Interviewer: This site on the flagellar basal body rod protein FlgB mixes leucine-rich helical surfaces with charged side chains, so a binder has to cover nonpolar carbon without stranding a charge.

The target is: MDVSGNNGRLLVNLMSAAARRAEVIANNIANQNTPGFKRSTVEFEDLLARELRSGASGRDLLALAPEEQIDLVSPSNGEGNNVHMELETNAMNQNRLMYETYSAILKTRMELIRASIEESR

The starting binder, a helical protein of 69 residues, is: DDEEEEELIFLYLFFIYLRTGDKEIFEAALQMAKKDPDLINFIRDDIEDYENNDLIKKFLKELKEALKK

Structure prediction before any mutation:
Amino acid sequence: MDVSGNNGRLLVNLMSAAARRAEVIANNIANQNTPGFKRSTVEFEDLLARELRSGASGRDLLALAPEEQIDLVSPSNGEGNNVHMELETNAMNQNRLMYETYSAILKTRMELIRASIEESR
Amino acid sequence: DDEEEEELIFLYLFFIYLRTGDKEIFEAALQMAKKDPDLINFIRDDIEDYENNDLIKKFLKELKEALKK
Repeated sequence: MDVSGNNGRLLVNLMSAAARRAEVIANNIANQNTPGFKRSTVEFEDLLARELRSGASGRDLLALAPEEQIDLVSPSNGEGNNVHMELETNAMNQNRLMYETYSAILKTRMELIRASIEESR
Repeated sequence: DDEEEEELIFLYLFFIYLRTGDKEIFEAALQMAKKDPDLINFIRDDIEDYENNDLIKKFLKELKEALKK
């Protein structure tokens, strides 16, 4: 039994988390000089890993949502801002690559499904 | 259902490893692929059109090399 719908939903969830992460990182970058600003992060793949280690079923993981968190651990500068531009830029680049990867896989899967349907017409 | 769950779990492990680099996640995926080599074919068929994606190519190489050992 092909469950490409669940696999597609996994990819959509990963893409949604990456999109939210891009917004959060962009906001951190925009506030690199804002006194008192605390950066935020989005966790998702680490949450998936923890739930898998706990024995969660694959279907239970489809309901898991990304978690946005304020980072209170990273060192702050003299104005209370904990944004580190090189780290934010690297995170944005990594996140963009992951989003492009998820998107390309989903696009290919949708094209294969469409071709199969058109062939049956 | 057990086959569908296995494929879904393998996909999760694959994507988690791509994002995190977690070696325990890679090892779990390797053990699943050793028990059921068809799982690699399932991923490879979906991914092969993305050969210009360096992360995917690197992961598949690492997994294939690990399976030879």

What can we know about its mutants?

Designer: Every structure and outcome is computed, with no experiment behind it. Each mutant is built on, and compared with, the working design, meaning the best so far.

Interviewer: Does binding survive Glu5Asp + Phe15Tyr + Asp46Glu intact?

Designer: Yes, and it is predicted to improve, so this becomes the working design. Tyr15 keeps phenylalanine's place against the target's Leu10, Leu11, Leu14, Tyr102 and Ile105, adding a hydrogen bond to Asn7. The binder's longer Glu46 retains the salt bridge to target Arg109 and reaches Ser4 and Asn7. Binder Asp5 still bonds to the target's Gly58 backbone but leaves Ser57. No single mutation can take the credit.

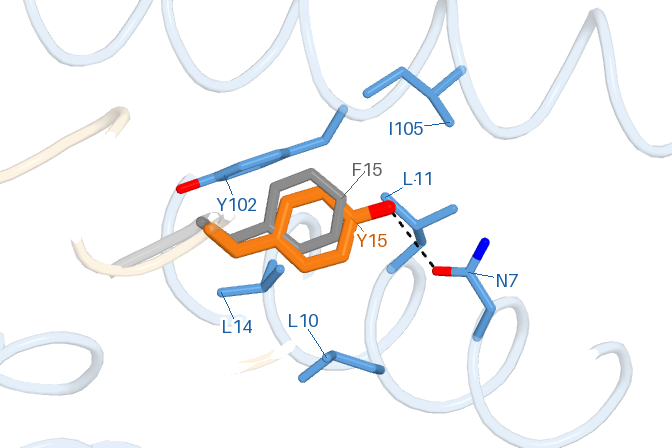
Phe15Tyr, with the old side chain gray, the new one orange and target residues, including Asn7, Leu14 and Tyr102, blue. In every panel, a dashed line is a polar contact in that particular model; the discussion ignores those that don't recur across predictions.

Interviewer: Does Glu48Gln compromise recognition of the target?

Designer: No, predicted recognition is about the same. In the binder's third helix, Glu48 grazes target Thr108, while glutamine rests against Leu112. That contact brings no evident benefit, so glutamate stays.

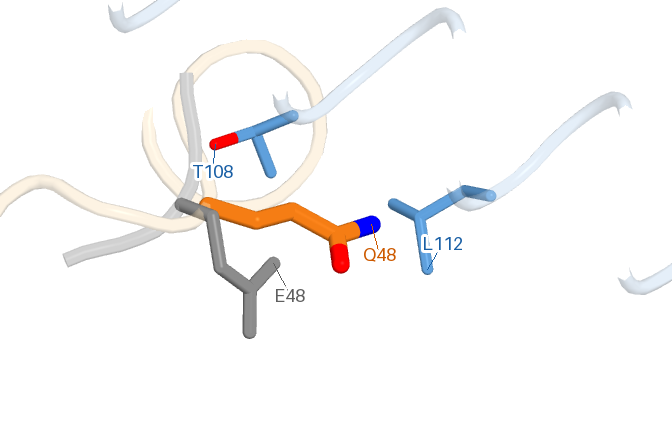
Glu48Gln beside target Thr108 and Leu112.

Interviewer: Would Leu18Phe + Asp45Gln + Ile47Met be preferred over the working design?

Designer: No, the working design is predicted to bind far better. Its Leu18 skims target Met98 and Thr101, its Ile47 lies against target Ile105, and its Asp45 has no regular partner. The mutant cannot be placed reliably, which leaves the cause unresolved.

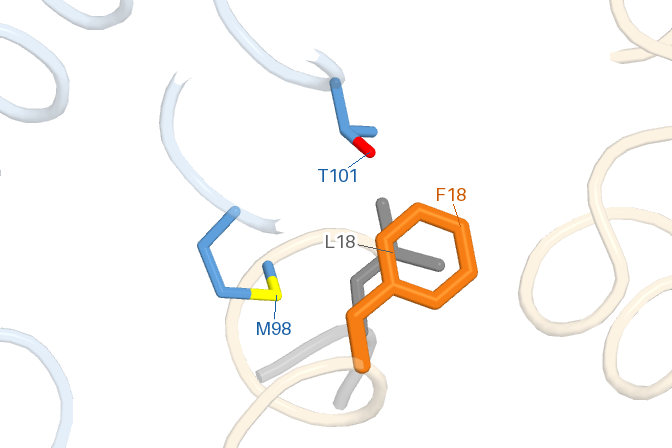
Leu18Phe near target Met98 and Thr101.

Interviewer: Is Glu7Leu worth synthesizing if I want tighter binding?

Designer: No, it is expected to bind worse. The binder's Glu7, in the first helix, leans on target Val3. Leucine might seem a natural partner for valine, but the mutant's binding geometry is uncertain, and the contacts do not explain the loss.

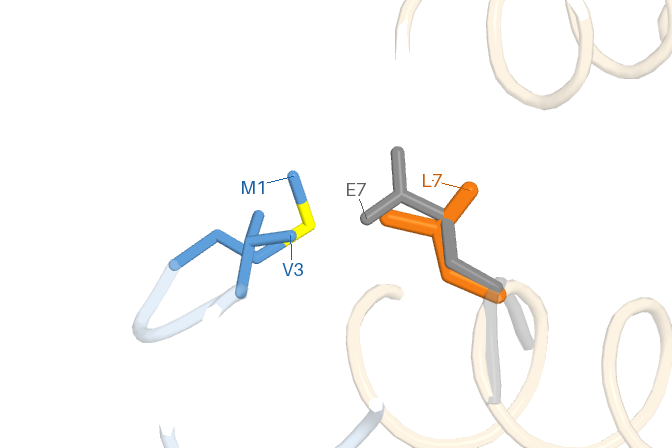
Glu7Leu with target Met1 and Val3.

Interviewer: Does binding hold up under Ile9Val + Tyr12Thr?

Designer: Yes, with a large predicted improvement, and both mutations carry forward. Val9 keeps the contact with target Leu52. Thr12 gives up tyrosine's hydrogen bonds to the target backbone at Gly58 and Leu62, yet still meets Leu48, Leu52 and Leu61. Target Leu10, formerly against the ring, now meets binder Leu8 and Leu11. Smaller side chains may let the first helix settle better, although neither mutation is isolated. The gain comes despite losing the contacts with target Val3 and the hydrogen bond from binder Tyr15.

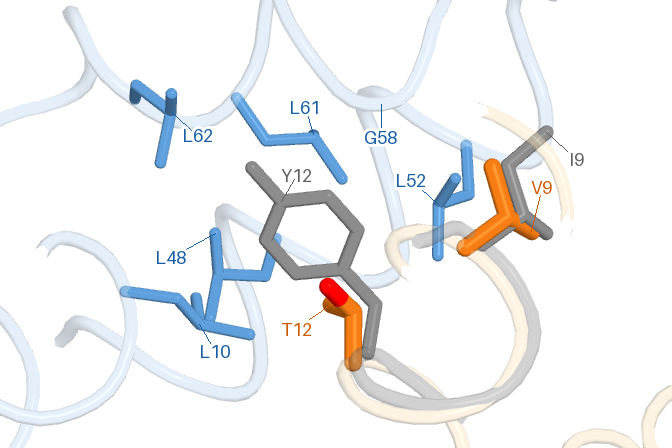
Ile9Val + Tyr12Thr among target Leu10, Leu48, Leu52 and Leu61.

Interviewer: Does Ile16Val impair recognition?

Designer: No, modelled recognition is essentially unaffected. Valine is a carbon smaller but covers the same target residues, Leu48 and Ala49, while nearby contacts shift. The working design keeps isoleucine.

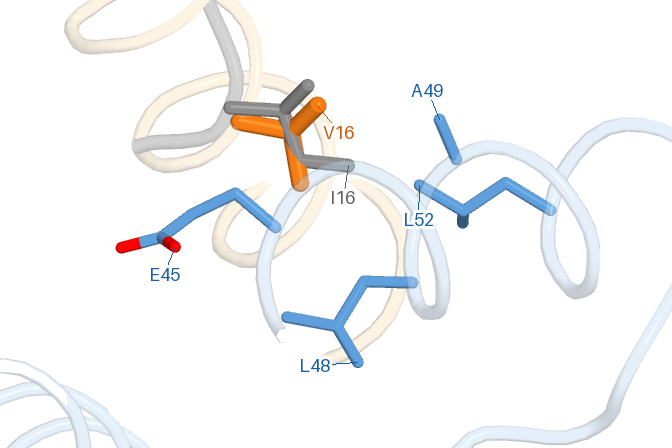
Ile16Val with target Glu45, Leu48, Ala49 and Leu52.

Interviewer: Would you choose Leu8Phe over the working design?

Designer: No, its predicted binding is worse. Leu8, in the binder's first helix, fits among target Asn6, Leu10, Gly58 and Leu62. The ring also reaches Asn7 and Leu61, but binder Asp5 loses its contact with target Ser57 and its hydrogen bonds to the Gly58 and Arg59 backbone. The extra bulk seems to dislodge a neighbouring polar anchor.

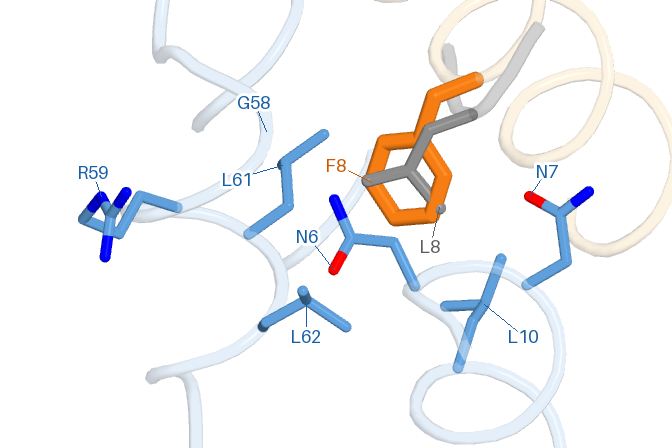
Leu8Phe among target Asn6, Leu10, Gly58 and Leu62.

Interviewer: Is Phe14His + Asp22Trp + Glu24Gln worth making for tighter binding?

Designer: No, the prediction is far worse. Binder Phe14 has no consistent target contact, but Asp22 in the loop and Glu24 in the second helix both form salt bridges with target Arg53. Removing both charges is a plausible cause, though the mutant has no dependable placement to confirm it.

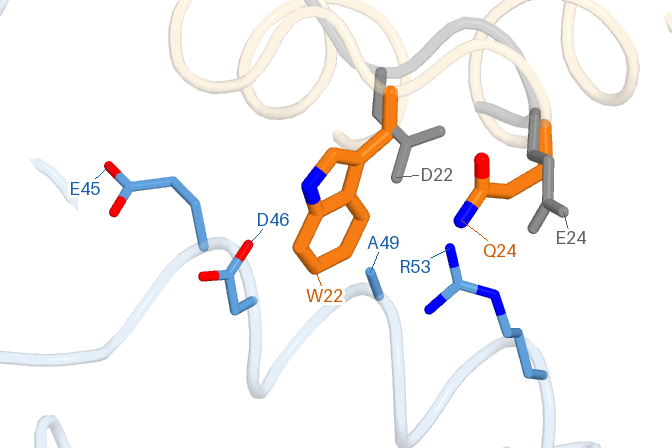
Asp22Trp + Glu24Gln, overlaid on the earlier design's pose, near target Ala49 and Arg53.

Interviewer: Does binding survive Glu4Asp + Glu24Phe?

Designer: No, it is predicted to weaken sharply. Binder position 4 has no steady partner either way. Phe24 forfeits the salt bridge to target Arg53 and gains nothing in exchange, while binder Asp5 loses its bond to the target's Arg59 backbone. I suspect the missing charge, although it is not removed alone.

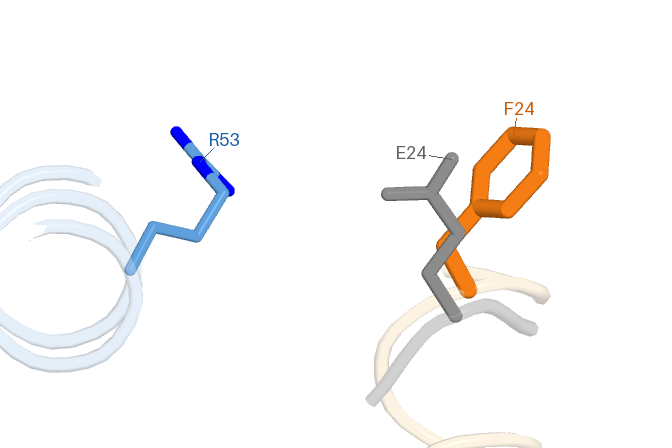
Glu24Phe beside target Arg53.

Interviewer: Does Asp49Asn compromise recognition?

Designer: No, predicted recognition improves, and Asn49 joins the working design. Aspartate in this third-helix position only brushes target Thr108, whereas asparagine settles against Leu112. A neutral amide is probably easier to hold beside leucine than a charge is. Binder Tyr50 also gains contact with target Ile105 and Arg109, and binder Ile56 with that same isoleucine. In exchange, binder Ile47 leaves it, and binder Asn53 loses its hydrogen bond to target Thr101.

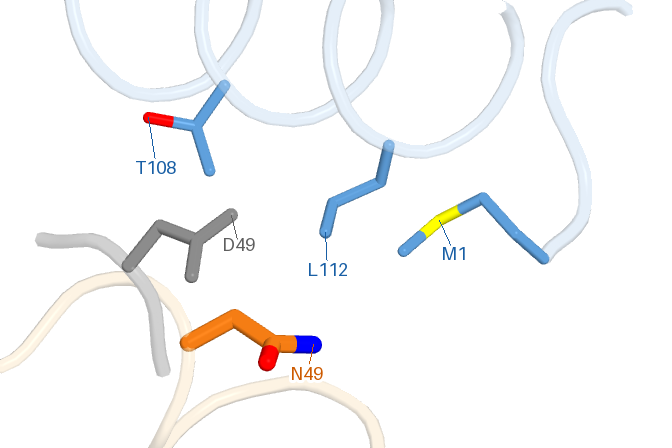
Asp49Asn near target Thr108 and Leu112, with the old binder overlaid on the new pose.

Interviewer: Would Glu62Met be preferred for engaging the target?

Designer: No, neither version is predicted to bind better. This fourth-helix position makes no lasting target contact with either side chain, so glutamate remains.

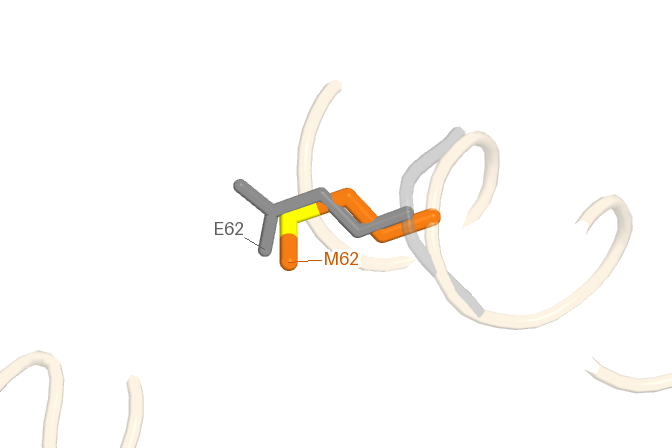
Glu62Met, with no target residue close enough to draw.

Interviewer: Does Leu8Phe + Ile16Val + Asn49Asp merit synthesis for tighter binding?

Designer: No, it is expected to bind far worse. With Phe8 present, binder Asp5 again loses its hold on target residues 57 to 59. Val16 retains target Leu48 and Ala49 but drops Glu45, and Asp49 gives up target Leu112. Losses in separate parts of the interface may add up.

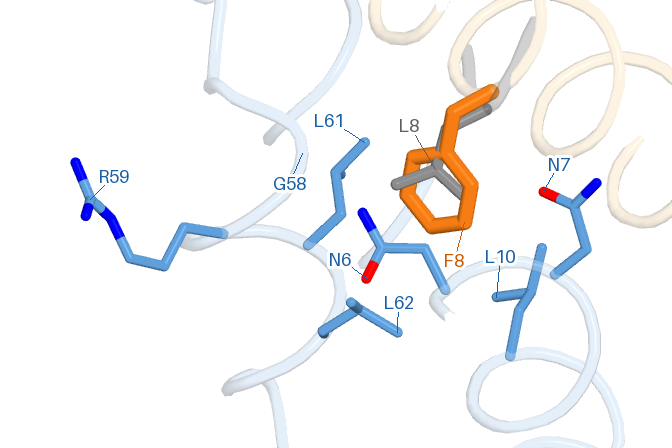
Leu8Phe with target Asn7, Gly58, Arg59 and Leu61.

Interviewer: Does binding come through Ile16Val + Glu48Thr + Asn49Asp intact?

Designer: No, it weakens in the prediction. Thr48 gains contact with target Thr108, but Val16 loses target Glu45, Asp49 loses target Leu112, and binder Tyr50 comes off target Ile105. Since Ile16Val alone is neutral in an earlier design, the restored charge at 49 is my suspect, without proof.

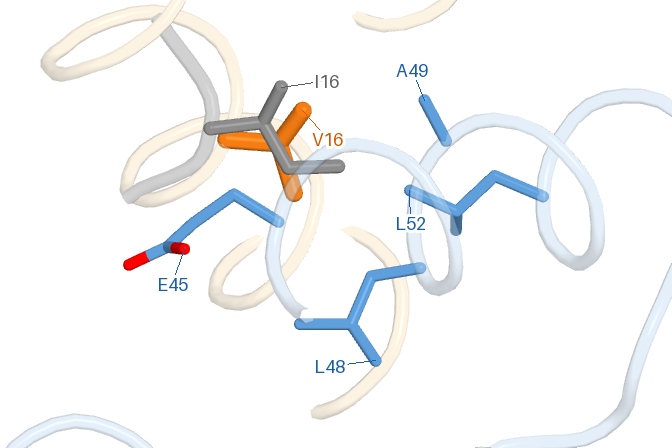
Ile16Val near target Glu45, Leu48 and Ala49.

Interviewer: Does Asp1Glu + Leu8Gln harm recognition?

Designer: Yes, severely, according to the prediction, and no reliable bound arrangement emerges. Binder Asp1 makes a backbone hydrogen bond to target Arg59, which glutamate could in principle keep. Replacing binder Leu8 puts a polar amide where target Leu10 and Leu62 meet hydrocarbon, which seems the likelier problem.

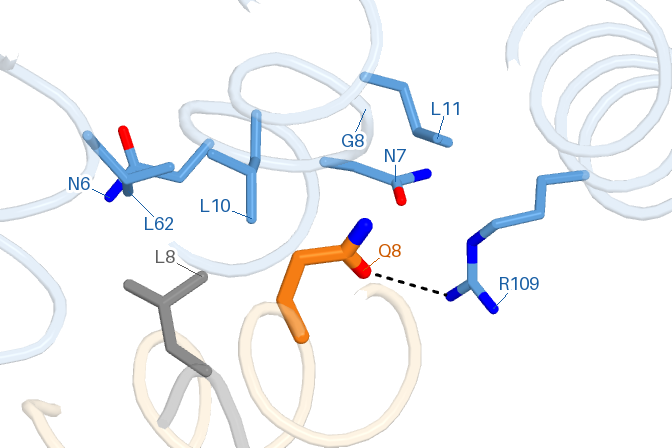
Leu8Gln among target Asn6, Leu10, Leu11 and Leu62.

Interviewer: Would Leu8Phe alone be preferred now that the working design has Asn49?

Designer: No, the working design is predicted to bind far better. The ring again adds target Asn7 and Leu61 while binder Asp5 loses its backbone partners. Binder Ile47 and Asn53 recover their old contacts, apparently without making up the difference.

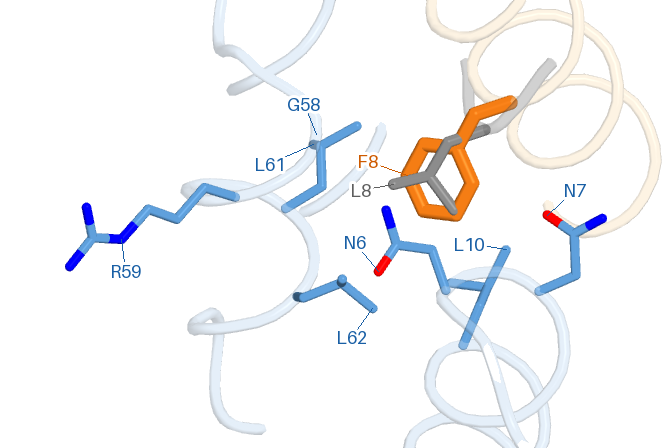
Leu8Phe beside target Asn7, Leu10, Gly58 and Leu61.

Interviewer: Is Leu8Phe + Ala28Ile worth synthesizing to gain affinity?

Designer: No, computed binding is far worse. In the second helix, Ile28 just reaches target Arg53, where alanine has no steady contact. Phe8 touches more of the target than leucine does, but binder Asp5 detaches as before, suggesting the same crowding.

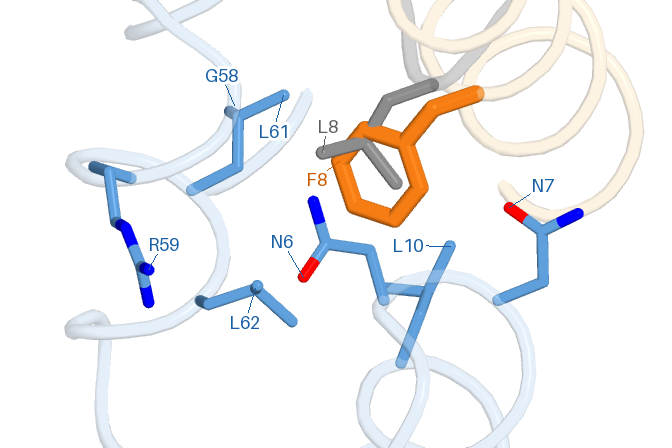
Leu8Phe near target Asn6, Gly58, Arg59 and Leu62.

Interviewer: Does binding withstand Thr12Asn?

Designer: No, predicted binding falls steeply. Binder Thr12 lies among target Leu48, Leu52 and Leu61. Asparagine is similar in size but more polar, and lacks threonine's methyl group. With tyrosine also serving here earlier, the leucines may need some nonpolar surface. That is an inference, since the mutant's position on the target is uncertain.

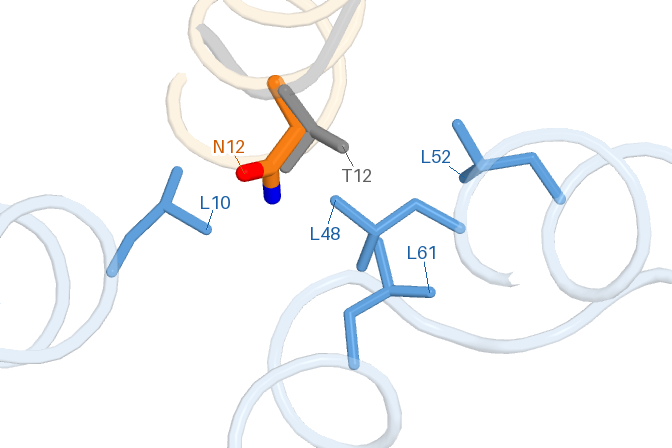
Thr12Asn, overlaid on the earlier design's pose, with target Leu10, Leu48, Leu52 and Leu61.

Interviewer: Does Leu8Phe + Asn49Asp + Glu51Ile compromise recognition?

Designer: Yes, modelled recognition is far poorer. Phe8 adds target Leu61, and binder Asp5 again lets go. Asp49 trades target Leu112 for Thr108, while binder loop position 51 has no steady partner before or after. The first two mutations are the likely liabilities, given their separate comparisons.

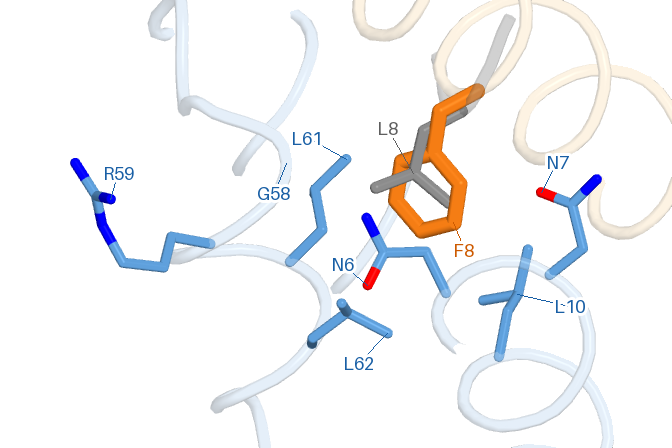
Leu8Phe with target Leu10, Gly58, Leu61 and Leu62.

Interviewer: Would Ala28Ile alone be preferred over the working design?

Designer: No, the working design is expected to bind better. Isoleucine adds a glancing touch on target Arg53, and binder Ile25 gains target Ala49. These contacts do not explain the decline, though the extra bulk might disturb the binder's own packing.

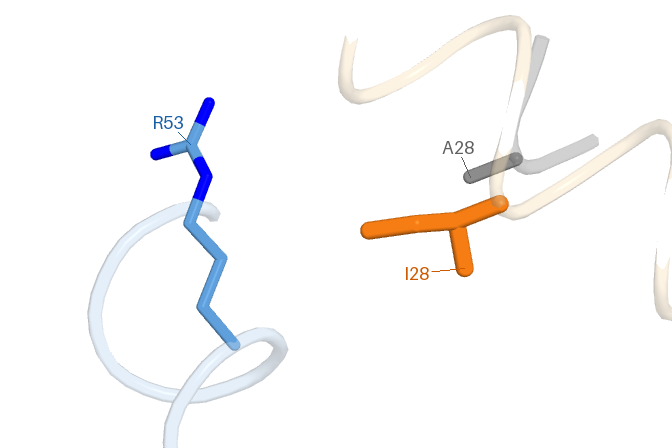
Ala28Ile beside target Arg53.

Interviewer: Which design comes out best overall?

Designer: The one carrying Glu5Asp + Ile9Val + Tyr12Thr + Phe15Tyr + Asp46Glu + Asp49Asn. It is predicted to bind far better than the start, with a confidently modelled interface.

Its sequence is: DDEEDEELVFLTLFYIYLRTGDKEIFEAALQMAKKDPDLINFIRDEIENYENNDLIKKFLKELKEALKK

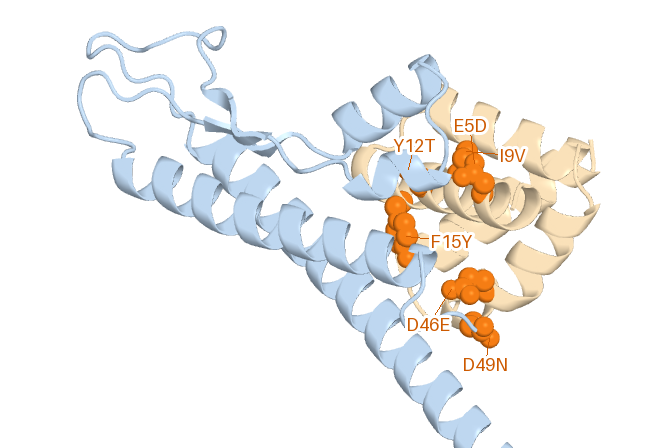
The whole final complex, with the target pale blue, the binder pale orange and side chains that differ from the start as orange spheres.

Interviewer: What does this target want from a binder?

Designer: The predictions favor a first helix that covers the target's leucines with modestly sized side chains, Leu8, Val9, Thr12 and Ile16, alongside an aromatic Tyr15. Polar anchors surround them: binder Asp5 holds the target backbone at Gly58 and Arg59, and binder Arg19, Glu24 and Glu46 pair with target Glu45, Arg53 and Arg109, respectively. Neutral Asn49 suits target Leu112, while binder Tyr50 and Ile56 cover target Ile105.

On the binder, the predictions disfavor phenylalanine at 8, asparagine at 12, leucine at 7, isoleucine at 28 and aspartate at 49. Combined mutations also caution against a polar residue at 8 or losing the acid at 24. They favor side chains that fit while leaving the neighbouring anchors in place, even when a larger one would touch more of the target.